The starting design is a 124-residue nanobody with no reliably predicted position on its target, human Elongator complex protein 6 (ELP6). All structures and binding effects described here come from computation, not experiment.

Target sequence: MFVELNNLLNTTPDRAEQGKLTLLCDAKTDGSFLVHHFLSFYLKANCKVCFVALIQSFSHYSIVGQKLGVSLTMARERGQLVFLEGLKSAVDVVFQAQKEPHPLQFLREANAGNLKPLFEFVREALKPVDSGEARWTYPVLLVDDLSVLLSLGMGAVAVLDFIHYCRATVCWELKGNMVVLVHDSGDAEDEENDILLNGLSHQSHLILRAEGLATGFCRDVHGQLRILWRRPSQPAVHRDQSFTYQYKIQDKSVSFFAKGMSPAVL

Starting nanobody: QVQLVESGGGLVQAGGSLRLSCAASGRTFSRYAMAWFRRAPGKEREFVAAISRSGGITFYTDSVKGRFTISRDHAKNTVSLQMNSLRPEDTAVYYCAADTSGFYLVEPDEYDYWGQGTRVTVSA

Co-folded model of the target and the binder:
Amino acid sequence: MFVELNNLLNTTPDRAEQGKLTLLCDAKTDGSFLVHHFLSFYLKANCKVCFVALIQSFSHYSIVGQKLGVSLTMARERGQLVFLEGLKSAVDVVFQAQKEPHPLQFLREANAGNLKPLFEFVREALKPVDSGEARWTYPVLLVDDLSVLLSLGMGAVAVLDFIHYCRATVCWELKGNMVVLVHDSGDAEDEENDILLNGLSHQSHLILRAEGLATGFCRDVHGQLRILWRRPSQPAVHRDQSFTYQYKIQDKSVSFFAKGMSPAVL
Amino acid sequence: QVQLVESGGGLVQAGGSLRLSCAASGRTFSRYAMAWFRRAPGKEREFVAAISRSGGITFYTDSVKGRFTISRDHAKNTVSLQMNSLRPEDTAVYYCAADTSGFYLVEPDEYDYWGQGTRVTVSA
């Protein structure tokens, strides 16, 4: 996990709020460092984690996790981490001789609108253990990333329904947390992307937006992070809080700078 | 960069209607989420309504839901606010705003471009 990001979010693994959806989004940059942060954060919080990785391999997350001080191999072996590897599972699902139920069976269907098997996988992975193994602090769902579902032909409404069911189960019923990544295409003609982003933002209490710089890539500054605390209106609250920082990604850390205090852009 | 000019404000009796318009300059209008804010005398700016860059999604503050309608016209580069069943507490200067990130939400600090405002007065 990135210590400087925890400082900006005023949180630690032992003090994190529960029952919340966090929206991660990126525009004109790669925001995946935020996914790695929350994965390592919740593993260090001793949470039960279900991770739906729709593009990147287990090996990819394991390499980065090791740099952040977590062993994904050990977490999976001890039953803390349930990992769904989308690309590997897609090969298995497509070439399966018998049509057995699969969380990703929508990859075989001409109408890819049915996410119920994926929801049932998440629910099963995070359900309380009926034996005396209440070892986990709370359940967490991570999804990297929901934009892949749109690219595969799912409608934004179907994806939002899936997230609503997950939120009702994971956040409300089980008092756990969710973190989801969505890519912002920045295209007004991409209505499905617009519907998905705005629909998720309505459900989220925290939004982290990684944005590319107007000047493009710079050696000392990799992008801009907007932190938006959404509070469903507290009476008299004018203070929904929005903060913006520039950031630089390093091998084991991310540095954050107040806007106007960043390194020179050269 | 975009310049925003509001129009359509005025004096109206309670229960009446007004339609505000915001004309935007610039070929990139379609890339912005658009919003209306208002400032009552002695108060801070408050969110009224927002519309996504596609126009497919709208958001309203609770006090105006069902009475106000935001819309946009990409061909004319305009955003409109239809205000029905007006109340004296709707009296304010109304501002049009554009958000460069373009994708949602309604915090004033998320909006980079602002119009000069149009006054709406609702008499009892």

Residues are numbered sequentially along each chain, not by an antibody scheme. Each round mutates the template, the best nanobody so far.

## Round 1

Ile57Ser/Asp99Ser/Thr100Pro alters the binding loops CDR2 and CDR3, where no contacts can yet be assigned. By the score, the variant is just as poor as the start. It too lacks a dependable placement and is set aside.

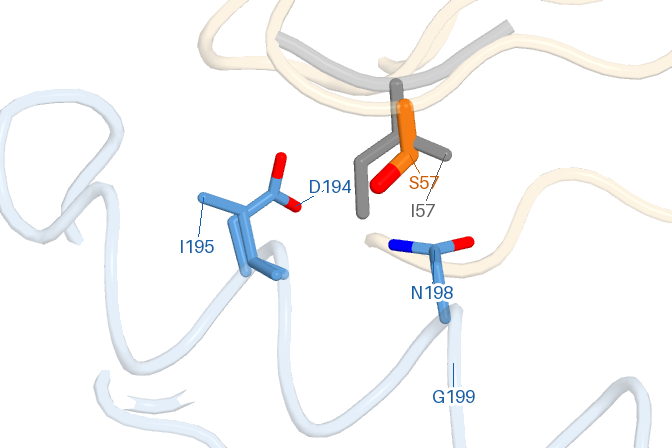
Ile57Ser, with the old side chain gray, the new one orange, and target Asp194, Ile195 and Asn198 blue. The close-ups each come from a single predicted structure, whose polar contacts are dashed; some don't hold up in repeat predictions, and the text doesn't count them.

## Round 2

Ala33Val/Leu105Met/Glu107Ser changes CDR1 and CDR3 of the same unplaced design. The result is far superior by the score and becomes the template. Met105 rests against target Leu228, and Ser107 against target Arg239 and Asp240, while Val33 makes no lasting contact. Removing a negative charge beside Asp240 may help, but no mutation can be credited individually.

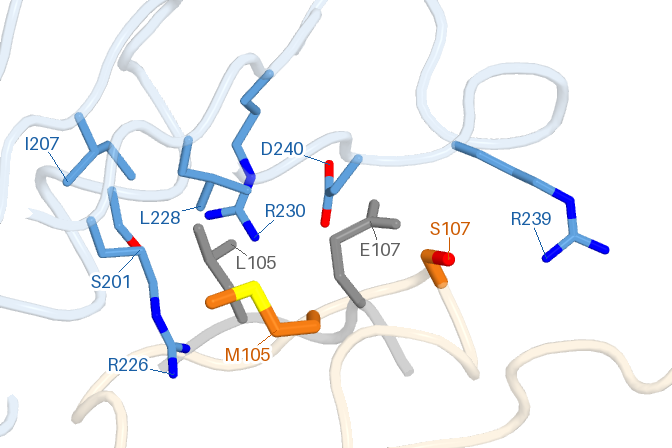
Leu105Met/Glu107Ser with target Leu228, Arg239 and Asp240.

## Round 3

Val106Thr replaces a CDR3 residue whose backbone hydrogen-bonds to target Asp240. This proves superior by the score and is kept. Threonine retains that bond and adds others to Asp240's backbone and side chain. The likely advantage is a hydroxyl group gained with little change in shape.

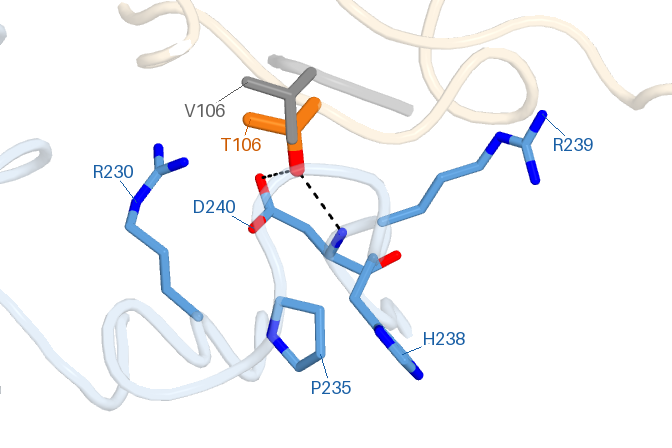
Val106Thr with target His238, Arg239 and Asp240.

## Round 4

Next comes Ile57Tyr/Lys65Glu/Phe103Trp. Ile57 touches target Ile195 and Asn198, framework Lys65 has no stable partner, and Phe103 in CDR3 nestles among target Cys25, Leu197, Ser201, Ile207 and Arg209. The score is essentially unchanged, so the template stays. Trp103 adds target Asn198 and Leu228, and Tyr57 meets Asn198 and Gly199. Binder Ser52 and Phe59 lose their packing against Asn198, perhaps offsetting the gains.

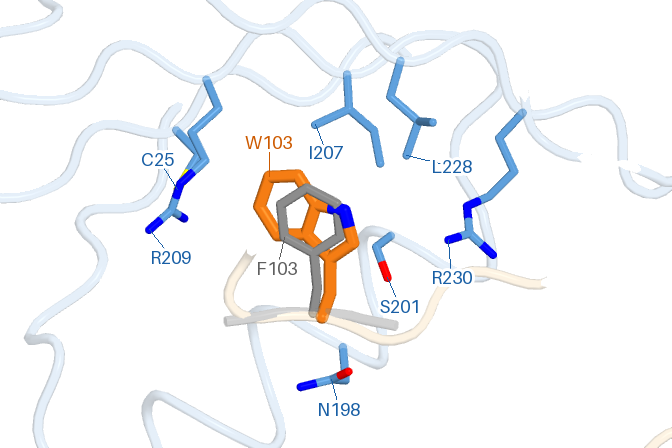
Phe103Trp with target Cys25, Ile207, Arg209 and Leu228.

## Round 5

Val33Ile/Ile57Tyr/Lys65Glu repeats two of those mutations and enlarges Val33, which has no persistent target contact. The variant is far inferior by the score and is dropped. It cannot be placed reliably. Since the repeated pair is tolerated in round 4, suspicion falls on Ile33, which might crowd the binder's own loops.

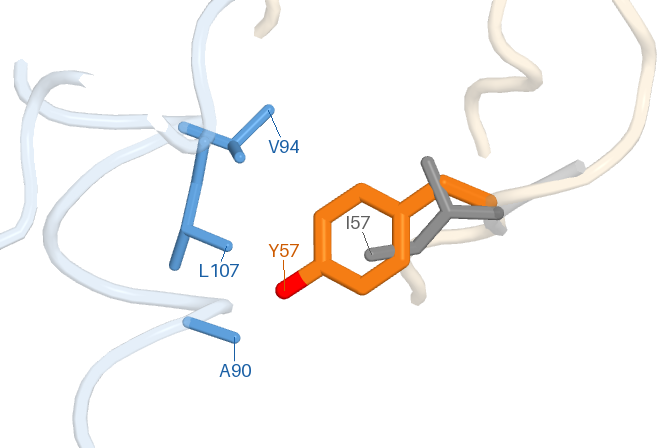
Ile57Tyr, with the old binder overlaid on the new pose, beside target Ala90, Val94 and Leu107.

## Round 6

Ile57Tyr/Lys65Glu/Met105Phe combines the same pair with a change at Met105, which in this template lies against target Arg226. By the score it is far inferior, and the template stands. No credible binding mode remains. A rigid ring may not fit where flexible methionine does, although Phe105 is not tested alone.

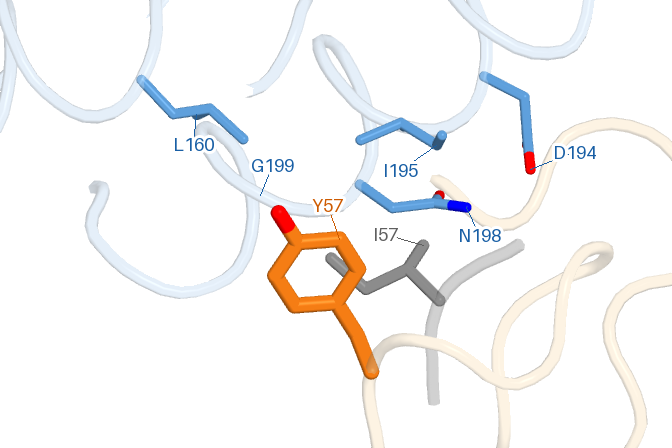
Ile57Tyr with target Ile195, Asn198 and Gly199.

## Round 7

Phe59His/Phe103Tyr alters two rings: Phe59 in CDR2, against target Asn198 and His202, and Phe103, beside target Ile207 and Arg209. The pair is inferior by the score and is not retained. Tyr103 stays packed, but His59 makes no steady contact, and binder Arg53 loses its backbone hydrogen bond to target Asp194. A looser hold on this target helix is a plausible cause.

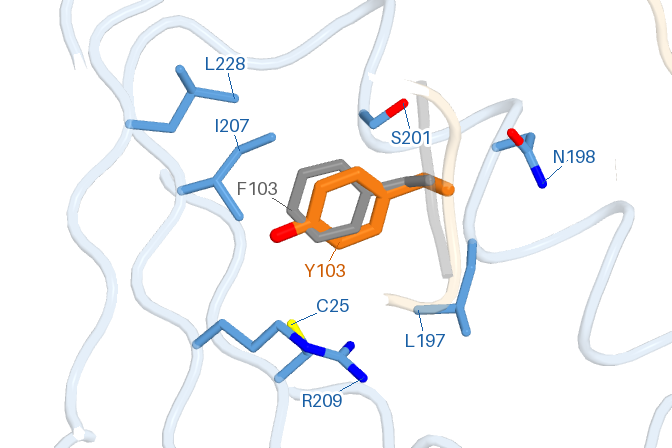
Phe103Tyr with target Asn198, Ser201, Ile207 and Arg209.

## Round 8

Ser30Arg/Phe103Tyr pairs the same tyrosine with a mutation of CDR1 Ser30, which grazes target Ala188. Superior by the score, this variant becomes the template. Tyr103 contacts target Leu197, Ser201, Ile207, Arg209 and Leu228. Arg30 only brushes target Ala188 and Glu189, though its charge may suit that acidic loop. Neither mutation is isolated, but the result suggests that His59 is the liability in round 7.

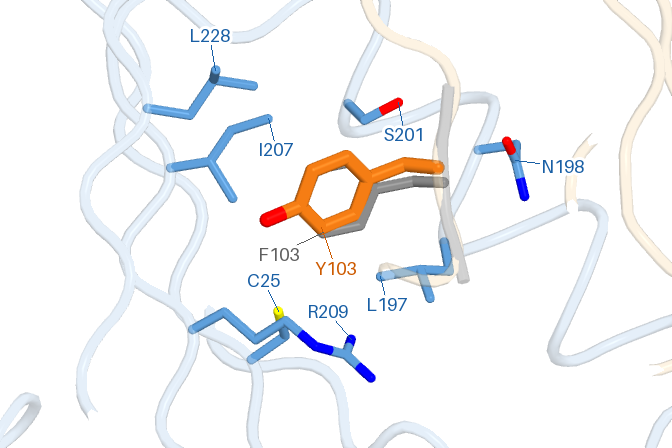
Phe103Tyr with target Leu197, Ile207, Arg209 and Leu228.

## Round 9

In Ile57Tyr/Glu110Asp, the outgoing isoleucine touches target Asn198, and the CDR3 glutamate hydrogen-bonds to target Ser242. The score barely moves, and neither mutation is adopted. Tyr57 adds target Gly199, while Asp110 keeps the hydrogen bond but sits near the like charge of target Asp240. Gains and penalties may cancel.

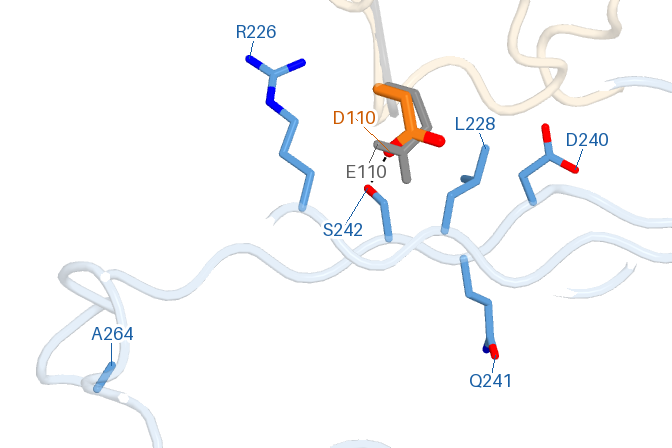
Glu110Asp with target Asp240 and Ser242.

## Round 10

Ile57Tyr/Phe59His/Asp109Glu changes two residues resting on target Asn198, plus CDR3 Asp109, which skims target Ser262 to Ala264. The variant is about level by the score, leaving the template in place. His59 scarcely reaches target His202, but salt bridges join binder Glu109 to target Arg239 and binder Arg30 to target Glu189, possibly compensating for lost packing.

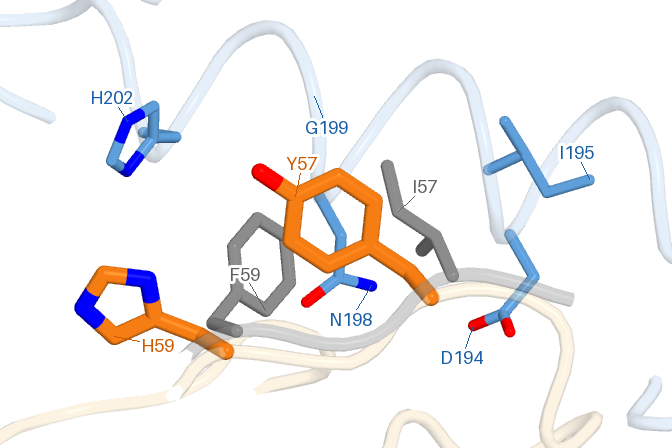
Ile57Tyr/Phe59His with target Asn198, Gly199 and His202.

## Round 11

Ser52Tyr/Tyr104Gln replaces a CDR2 serine hydrogen-bonded to target Asp194 and a CDR3 tyrosine that packs against and hydrogen-bonds to target His202 and Arg230. The outcome is far inferior by the score, and both mutations are discarded. The nanobody no longer docks convincingly. Tyrosine may be too bulky at 52, glutamine may be a poor substitute for the ring at 104, or both.

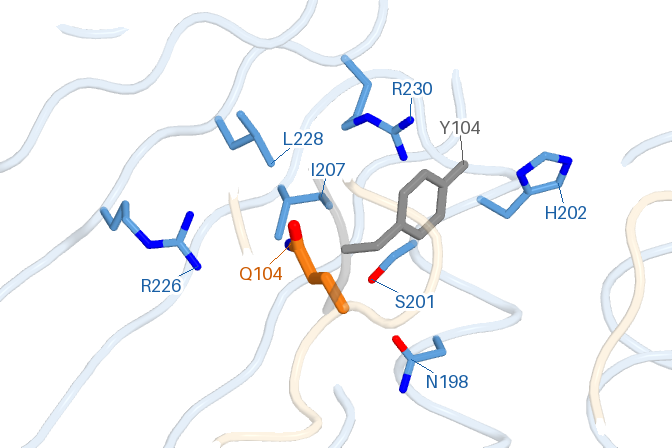
Tyr104Gln with target Asn198, His202 and Arg230.

## Round 12

Glu110Asp, now alone, shortens the side chain bonded to target Ser242. It is slightly superior by the score and is carried forward. Asp110 only lightly touches target Arg226, Leu228 and Ser242, and binder Arg53 approaches the like-charged target Arg209. These contacts do not explain the small gain.

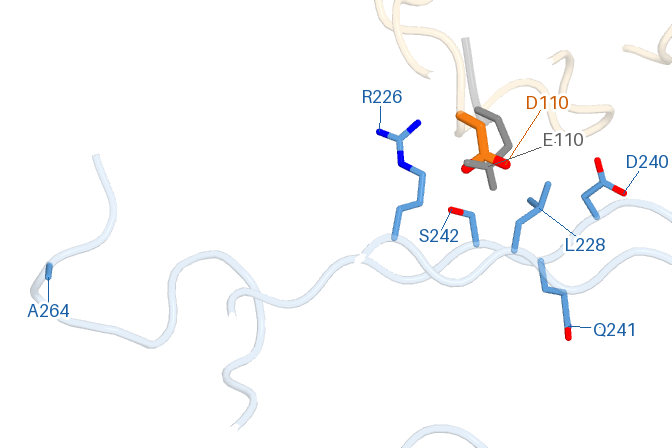
Glu110Asp with target Arg226, Leu228 and Ser242.

## Round 13

Arg53Tyr/Thr106Asn/Pro108Asn spans CDR2 and CDR3. Arg53 forms salt bridges with target Asp184 and Asp194, Thr106 bonds to target Asp240, and Pro108 grazes target Arg239. Far inferior by the score, the variant is rejected. Its placement is uncertain, plausibly because the salt bridges and threonine hydroxyl are gone, though losing proline could also loosen CDR3.

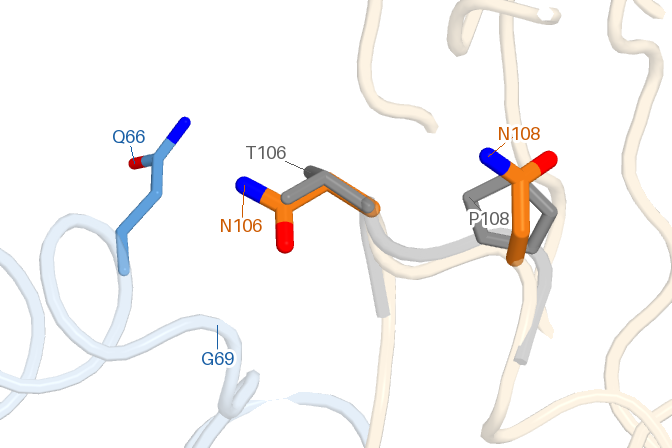
Thr106Asn/Pro108Asn, with the old binder overlaid on the new pose, beside target Gln66 and Gly69.

## Round 14

Asp110Thr removes a charge in marginal contact with target Arg226, Leu228 and Ser242. This is inferior by the score, so aspartate stays. Thr110 packs against Ser242 and new framework contacts appear, but binder Arg30, Ser52 and Arg53 each lose a contact. Because glutamate and aspartate both fare better, a negative charge near target Arg226 may matter.

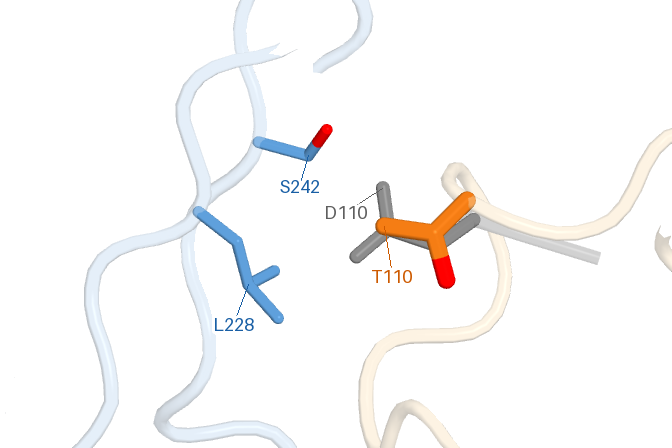
Asp110Thr with target Leu228 and Ser242.

## What the predictions favor

The best design is that of round 12, far superior to the start by the score and with a confidently predicted interface. It carries Ser30Arg/Ala33Val/Phe103Tyr/Leu105Met/Val106Thr/Glu107Ser/Glu110Asp.

Final nanobody: QVQLVESGGGLVQAGGSLRLSCAASGRTFRRYVMAWFRRAPGKEREFVAAISRSGGITFYTDSVKGRFTISRDHAKNTVSLQMNSLRPEDTAVYYCAADTSGYYMTSPDDYDYWGQGTRVTVSA

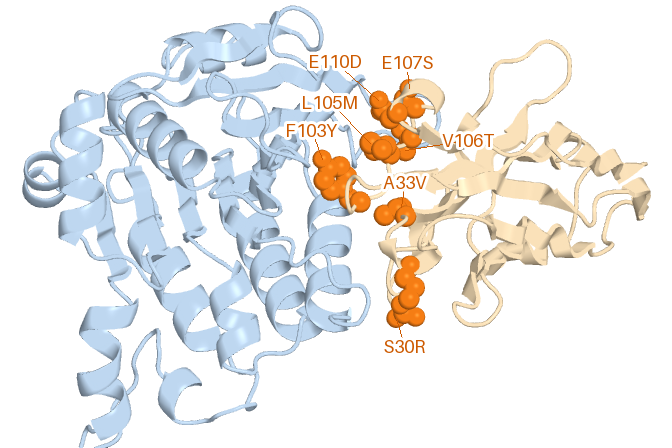
The final complex, with the target pale blue, the binder pale orange, and side chains that differ from the start as orange spheres.

Against the target helix around Asp194 and Asn198, the predictions favor a CDR2 with small hydrogen-bonding serines at 52 and 54, arginine at 53 for salt bridges, and phenylalanine at 59. Position 57 accepts isoleucine or, in several combinations, tyrosine.

In CDR3 they favor an aromatic ring at 103 against target Ile207 and Arg209, tyrosine at 104 against target His202 and Arg230, and flexible methionine at 105 against target Leu228. Threonine at 106, bonded to target Asp240, is the clearest single gain. Serine at 107 and an acid at 110 also appear suitable. Modelled salt bridges from binder Glu44 and Asp99 to target Arg239 and Arg226, respectively, add to the interface.

The predictions argue against added bulk at binder positions 33, 52 and 105, and against replacing Arg53, Tyr104 or Thr106, although these cautions rest on mutations made in combination.